# Mutating a minibinder against a bacterial pyrophosphokinase

The starting design is a helical minibinder of 69 residues, and modelling cannot place it on its target with confidence. That target is 2-amino-4-hydroxy-6-hydroxymethyldihydropteridine pyrophosphokinase from the Bacteroidota/Chlorobiota group, an enzyme of folate synthesis. All structures and effects on binding here are computed, and none has been tested by experiment.

Target sequence: MPLRTVLLSLGSNLEPRRERIHEAMTAIAAEILSDCRPSSLYETDPVGYTDQPAFINAALVGTTDLEPEEVHRRCKALEVRLGRTKRERWREREIDVDVILITDVVIGTDALEIPHPRMQERRFVLQPCAEVAPFMIHPILGRSVEDLLARCPDTSAVKVVDSPPVLSPHAHP

Starting design: RLMTPEERARYAWEPMQWYVRQFFRQRGLEREKDELFAAIGIEAPENDEEFSRAKRRLFNEFQRRLRRR

In silico complex, binder last:
């Protein structure tokens, strides 16, 4: 496969949220993507009286020669691995790792959608993505991530709460 | 802990350059990449004003070369 740029979105609403994001990004950089660039960490304001914990969201951009389906499979396997290693019975989201865009890739199967559906409607996805890949083009909408953010109808507050994690460079074979 | 304005400008500039470099690398257009970066200059911005100018120059050159393709 030719080398492609991959944009991922990460999220966690189960403490320790920042550490879970950092752990996931480190694993991705070691096992899935090369030349990774993490976003800052963001928090979405709670809506109304919901008792759900607020999410920490972030983005990660990097490159790979893996097939899009393999990238997705590894991301989902990572979600399971990082959730299971905590030995929790709760069904809260320890870590979500979603494929948002892969350069020039359009896939619309039951198992995998790239570009990620409704990414253009979710400020908590677009804000971190625009920090690290503002010029990346949505292949269906024909708009950059930065332009999608400017047009995003979601008005939820999305605020920077931490600097980008420092990722280890060591694990690339 | 949040980044200083200087750190933010420098950090925000890196991913933009990285994306443009990868875009050309992935398409075998190394010469066009070199020409683009030579035309805009590659000095890291040290504040928000410099960043805005650098971003605009990079984006304009990137878009101009995309249209020629």
């Amino acid at each position: 496969m030719p080398l492609r740029t991959v944009l991922l979105s990460l999220g966690s609403n189960l403490e320790p949220r920042r550490e879970r994001i950092h752990e996931a990004m480190t694993a991705i950089a070691a096992e899935i993507l090369s030349d990774c660039r993490p976003s800052s960490l963001y928090e979405t304001d709670p809506v109304g009286y919901t008792d759900q914990p607020a999410f920490i969201n972030a983005a990660l951009v990097g490159t790979t020669d893996l097939e899009p389906e393999e990238v997705h499979r590894r991301c989902k396997a990572l979600e399971v691995r990082l959730g299971r290693t905590k030995r929790e019975r709760w069904r809260e989201r320890e870590i979500d790792v979603d494929v948002i865009l892969i350069t020039d890739v359009v896939i619309g199967t039951d198992a995998l959608e790239i570009p990620h559906p409704r990414m253009q409607e979710r400020r908590f996805v677009l804000q971190p993505c625009a920090e690290v890949a503002p010029f990346m083009i949505h292949p269906i909408l024909g708009r950059s991530v930065e332009d999608l953010l400017a047009r995003c109808p979601d008005t939820s507050a999305v605020k920077v709460v931490d600097s980008p994690p420092v990722l280890s460079p060591h694990a690339h074979p | 802990r949040l980044m200083t304005p200087e750190e933010r400008a420098r950090y925000a500039w890196e991913p933009m350059q990285w994306y443009v470099r990868q875009f050309f690398r992935q398409r075998g257009l190394e010469r066009e990449k070199d020409e683009l970066f030579a035309a805009i200059g590659i000095e890291a911005p040290e504040n928000d004003e410099e960043f805005s100018r650098a971003k605009r120059r990079l984006f304009n050159e990137f878009q101009r070369r995309l249209r020629r393709r």

Each mutant is built on the running best, initially the starting design, and compared with it. Mutations are always in the binder.

## 1. R27→K

R27→K against the running best is a tie in predicted binding. The mutation keeps a positive charge in helix 1 while exchanging a guanidinium group for an amine. Neither version settles into a reliable pose, and R27 stays.

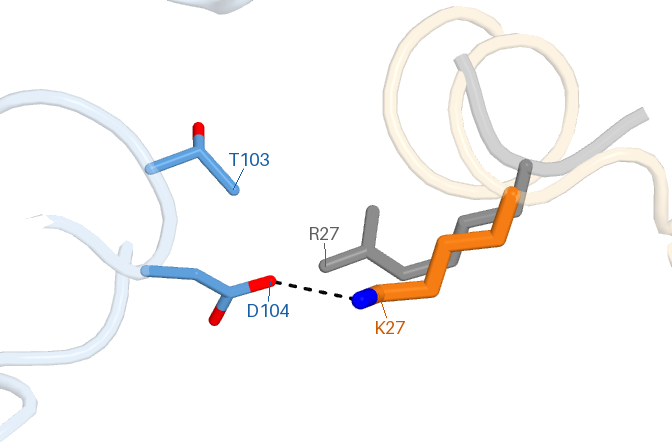
R27→K near target T103 and D104, with the old side chain gray, the new one orange and target residues blue, as in all the close-ups. These views use one predicted model apiece and draw its polar contacts as dashes; the text counts only contacts that most of the models share.

## 2. Q26→L/F59→L

Q26→L/F59→L is expected to weaken binding. Helix 1 loses an amide that can form hydrogen bonds, and helix 3 loses an aromatic ring. With the placement uncertain before and after, the loss cannot be traced to a contact or to either mutation. Both are dropped.

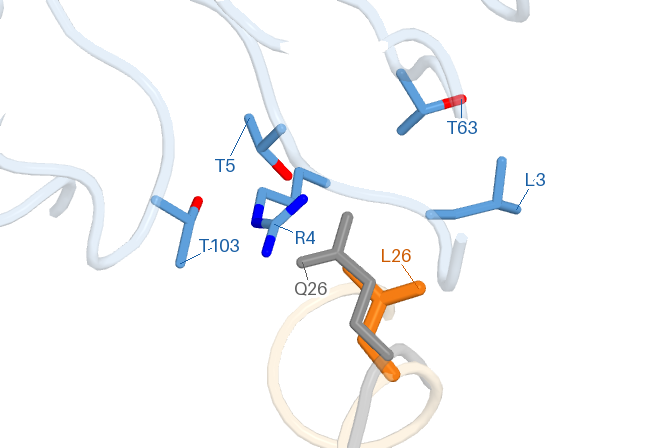
Q26→L with target L3, R4, T5, T63 and T103.

## 3. M3→Y/V20→F

M3→Y/V20→F probably impairs binding. It adds aromatic bulk to the N-terminal loop and helix 1, but the binder still finds no dependable position, so contacts offer no explanation. The running best is unchanged.

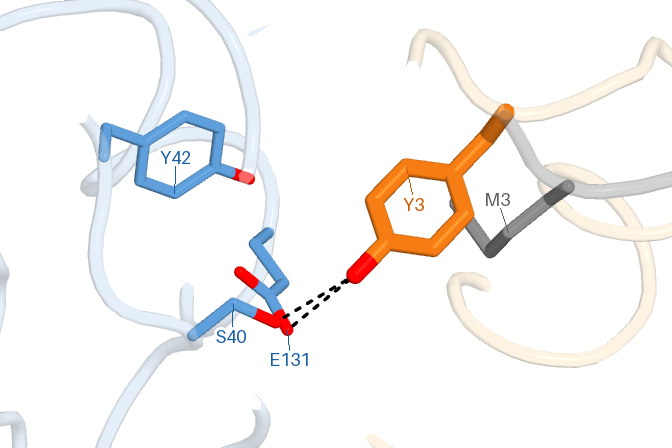
M3→Y with target S40, Y42 and E131, the old binder overlaid on the new pose.

## 4. E14→Y

The computed verdict on E14→Y is destabilizing for binding. A negative charge in helix 1 gives way to a neutral ring. The pose remains too uncertain to show why this matters, and E14 is retained.

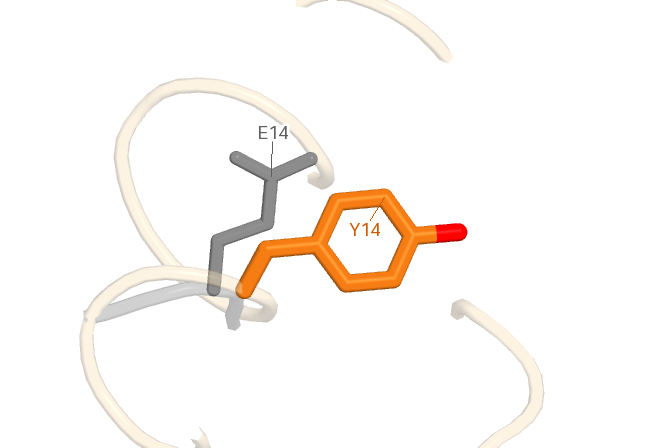
E14→Y, with the old binder overlaid on the new pose and no target residue near enough to draw.

## 5. Q26→M

Modelling Q26→M suggests poorer binding to the target. Here a hydrophobic replacement for Q26 is tested alone. The polar amide may be useful, though there is no trustworthy pose to support that inference. The mutation is discarded.

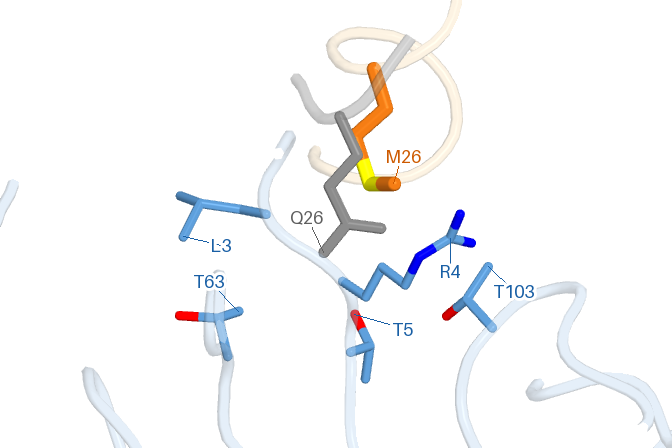
Q26→M with target L3, R4, T5, T63 and T103.

## 6. Y11→W/Q26→N

With Y11→W/Q26→N installed, the design is predicted to be an inferior binder. Both mutations lie in helix 1, one enlarging a ring and the other shortening an amide side chain by a carbon. The placement is unresolved and their effects cannot be separated. Neither is kept.

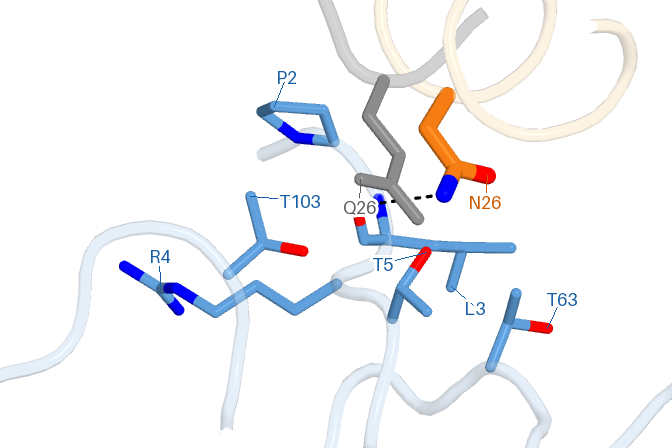
Q26→N with target P2, L3, R4, T5, T63 and T103.

## 7. P15→N

P15→N against the running best gives the mutant a large advantage in predicted binding. The binder now takes a defined pose. N15, in helix 1, forms hydrogen bonds with target R37 and the backbone of target E131, and rests against target V132.

Two effects plausibly combine. Proline lacks a backbone NH and tends to distort a helix, so removing it may let helix 1 fit the surface. Asparagine also supplies an amide that can both donate and accept hydrogen bonds. This mutant becomes the running best.

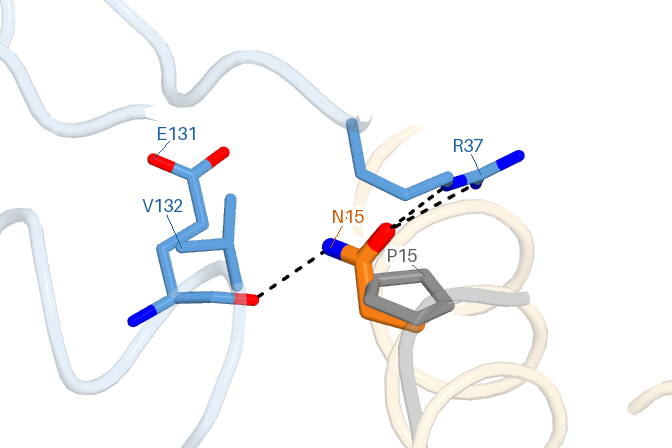
P15→N with target R37, E131 and V132.

## 8. M3→W

M3→W is expected to leave binding about as it is. In the N-terminal loop, M3 lies against target P164, and W3 covers both P164 and S163. The wider contact brings no clear gain, so this loop position seems to have little use for extra bulk. M3 stays.

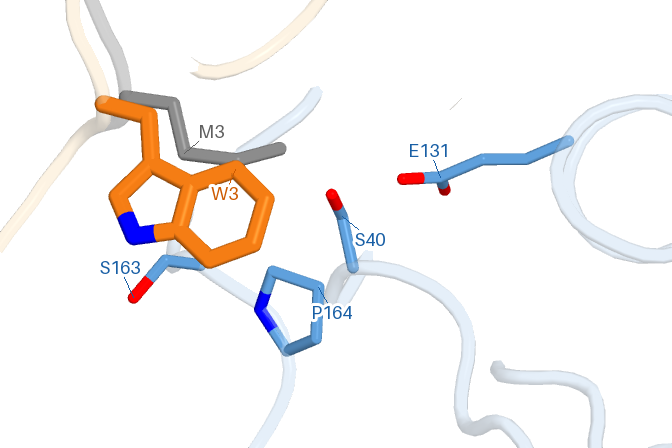
M3→W with target S40, E131, S163 and P164.

## 9. W18→Q/F59→L

W18→Q/F59→L probably impairs binding severely. From helix 1, W18 spreads over target T5, D35, R37, V61, G62 and T63, and hydrogen-bonds to the D35 backbone. Q18 preserves that bond and adds one to R37, but its packing shrinks to R37 alone. In helix 3, L59 meets target F135 as F59 does.

Losing the broad indole surface is the likelier cause, although the pair does not isolate it. Both mutations are dropped.

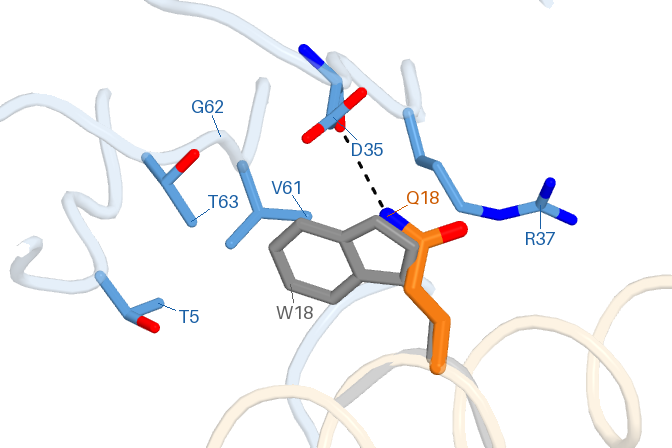
W18→Q with target T5, D35, R37, V61, G62 and T63.

## 10. W18→T/R27→N

The computed verdict on W18→T/R27→N is strongly destabilizing for binding. The short T18 only grazes target R37, leaving the rest of the tryptophan's patch uncovered. N27 loses the salt bridge from R27 to target D104 and finds no lasting partner. Binder Y11 also loses contact with target R37, and binder Q22 with target T63.

The damage appears to spread along helix 1, and either mutation may contribute. The running best stands.

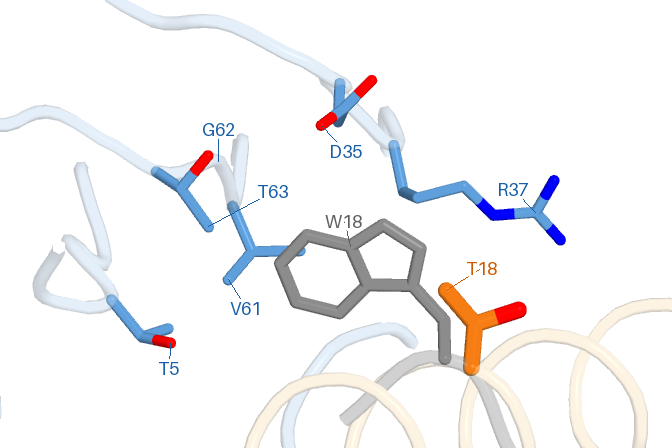
W18→T with target T5, D35, R37, V61, G62 and T63.

## 11. Q26→R

Modelling Q26→R suggests poorer binding to the target. Q26 lies along target L3 and R4 and hydrogen-bonds to target T5. R26 still touches L3, but trades R4 and T5 for contact with T103 and a salt bridge to D104.

The new charge pair evidently does not make up the difference. Glutamine's particular reach and amide may suit T5, which would also fit the losses in the mutants carrying leucine, methionine or asparagine here. Q26 is retained.

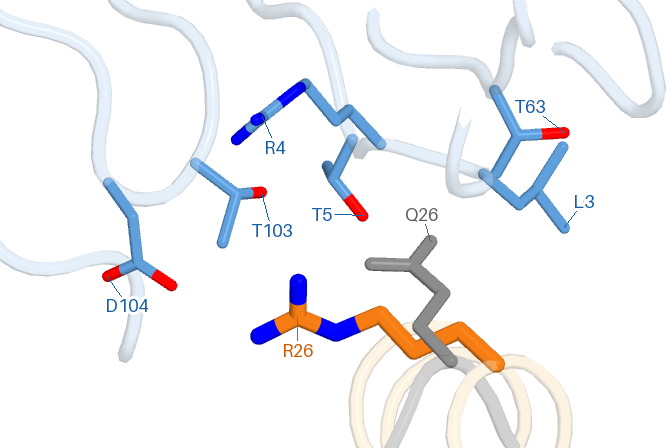
Q26→R with target L3, R4, T5, T63, T103 and D104.

## 12. Y19→H

With Y19→H installed, the design is predicted to be an inferior binder. Y19, in helix 1, nestles against target F135 and M136. H19 instead touches target A133 and hydrogen-bonds to the V132 backbone. The smaller, more polar ring seems to give up hydrophobic contact worth more than that bond. Y19 stays.

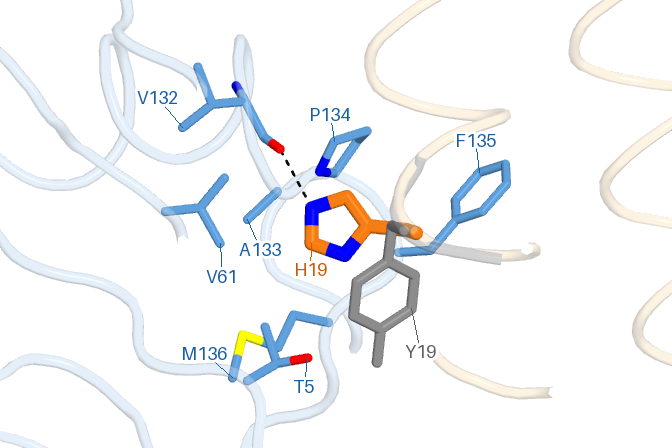
Y19→H with target T5, V61, V132, A133, P134, F135 and M136.

## 13. Y19→L/K55→N

Y19→L/K55→N against the running best leaves the predicted advantage with the running best. L19 contacts target A133 and P134 in place of F135 and M136. In helix 3, K55 lies against target F135 and forms a salt bridge with target E146, whereas N55 holds on to neither. Binder Y11 slips off target R37, and W18 loses its hydrogen bond to the target D35 backbone.

Both new side chains may simply be too short, though their separate costs are unknown. Neither is carried forward.

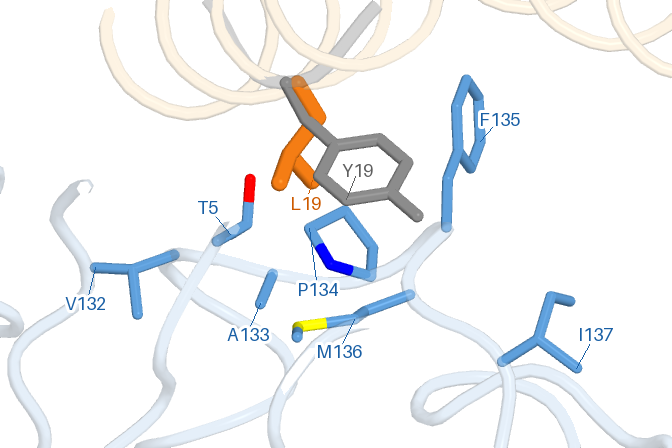
Y19→L with target T5, V132, A133, P134, F135, M136 and I137.

## 14. V20→Y

V20→Y is expected to leave binding roughly unchanged. Either side chain reaches target F135 from helix 1. Elsewhere, binder L2 loses contact with target D162, binder M16 with target P134, and binder R27 loses its salt bridge to target D104. The ring may gain locally what it costs elsewhere, but the contacts do not establish this. V20 is kept.

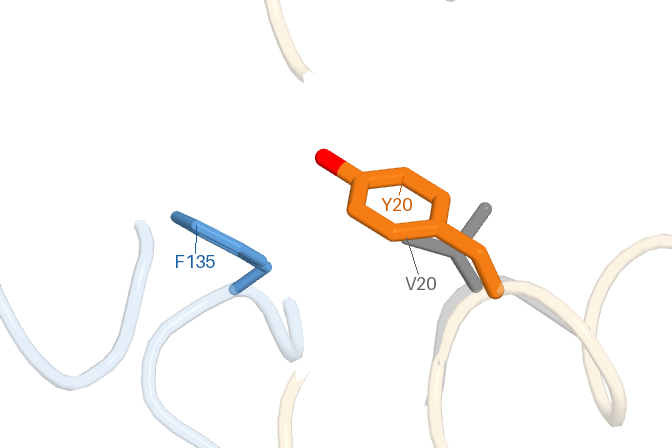
V20→Y with target F135.

## 15. W18→Y/L58→W

W18→Y/L58→W probably impairs binding by a wide margin. Y18 keeps the hydrogen bond to the target D35 backbone and still meets D35, R37 and V61, but misses T5, G62 and T63. In helix 3, L58 sits against target F135, which the bulkier W58 only brushes. Binder M16 also parts from target P134.

A single ring seems unable to cover the tryptophan's patch, though a poor fit at position 58 could share the blame. Both mutations are discarded.

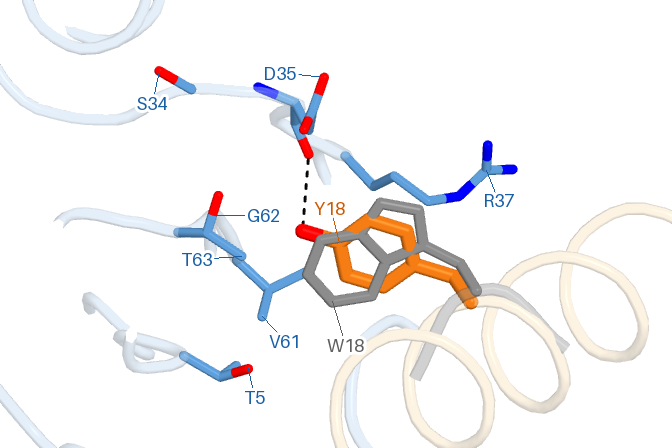
W18→Y with target T5, S34, D35, R37, V61, G62 and T63.

## 16. F62→K

The computed verdict on F62→K is about neutral for binding. Neither side chain at this helix 3 position makes a persistent contact with the target, which may explain the tolerance. Binder L2 loses contact with target D162, and binder F59 with target F135, at no clear cost. F62 remains.

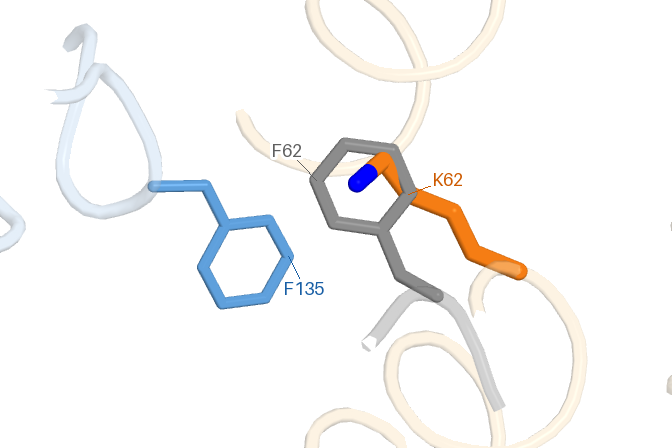
F62→K with target F135.

## 17. M16→A

Modelling M16→A suggests better binding to the target. M16, in helix 1, touches target P134 and F135, while A16 touches only F135. Around it, binder K55 gains contact with target P134, N15 adds packing against target R37, and Y11 shifts from R37 to target E131.

Alanine favors helices, and its small size may let the neighboring side chains settle more snugly. The mutant becomes the running best.

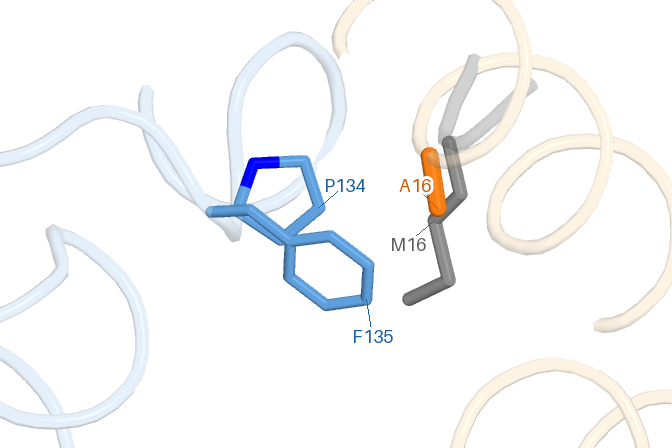
M16→A with target P134 and F135.

## 18. R1→G/F59→R

With R1→G/F59→R installed, the design is predicted to be a superior binder. At the N-terminus, G1 preserves the hydrogen bonds that R1 makes to target D162 and S163, since these come from the binder's backbone. In helix 3, R59 keeps the contact with target F135 and adds a salt bridge to target E146.

Arginine suits this spot because its long stem can lie against a ring while its tip reaches an acid. That is a plausible source of the gain, but neither mutation is tested alone. Both are carried forward.

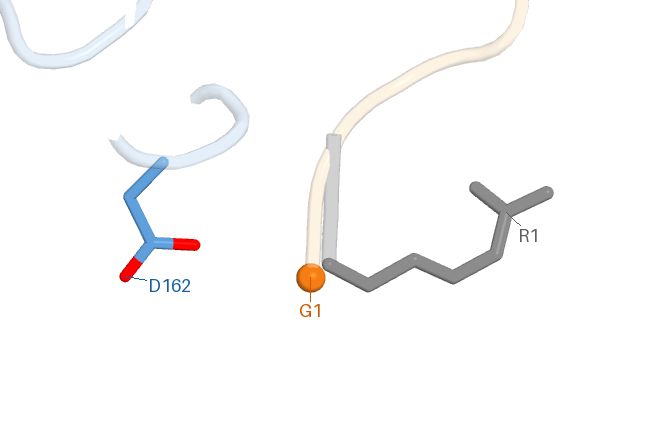
R1→G with target D162.

## The final design

The overall best carries R1→G/P15→N/M16→A/F59→R. It has a confidently modelled interface and is predicted to bind far better than the starting design.

Final design: GLMTPEERARYAWENAQWYVRQFFRQRGLEREKDELFAAIGIEAPENDEEFSRAKRRLRNEFQRRLRRR

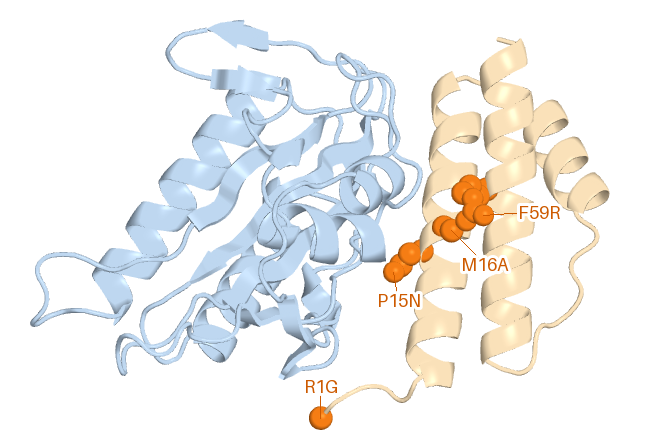
The final complex, with the target pale blue, the binder pale orange and side chains that differ from the start as orange spheres.

## What this target wants from a binder

The predictions favor a helix 1 with asparagine at position 15, hydrogen-bonded to target R37 and E131, and tryptophan at 18, spanning the patch around target T5, D35, R37 and V61 to T63. They also favor tyrosine at 19 against target F135 and M136, and glutamine at 26 to bond with target T5.

Target F135 is the hydrophobic hub of the model, surrounded by binder A16, Y19, V20, K55, L58, R59 and F62. Small alanine is preferred to methionine at 16, and long, positive side chains at 55 and 59 can reach target E146 as well. Binder E14 pairs with target R37, and binder R27 with target D104. The N-terminal loop lies along target V160 to P164, with position 1 using only its backbone.

The models argue against proline at 15, a shorter side chain at 19 and replacing Q26. Every mutant lacking W18 fares far worse, although each carries a second mutation. Added bulk at 3 or 20 brings no predicted gain, and a new hydrogen bond or salt bridge does not appear to pay when it displaces well-fitted contacts.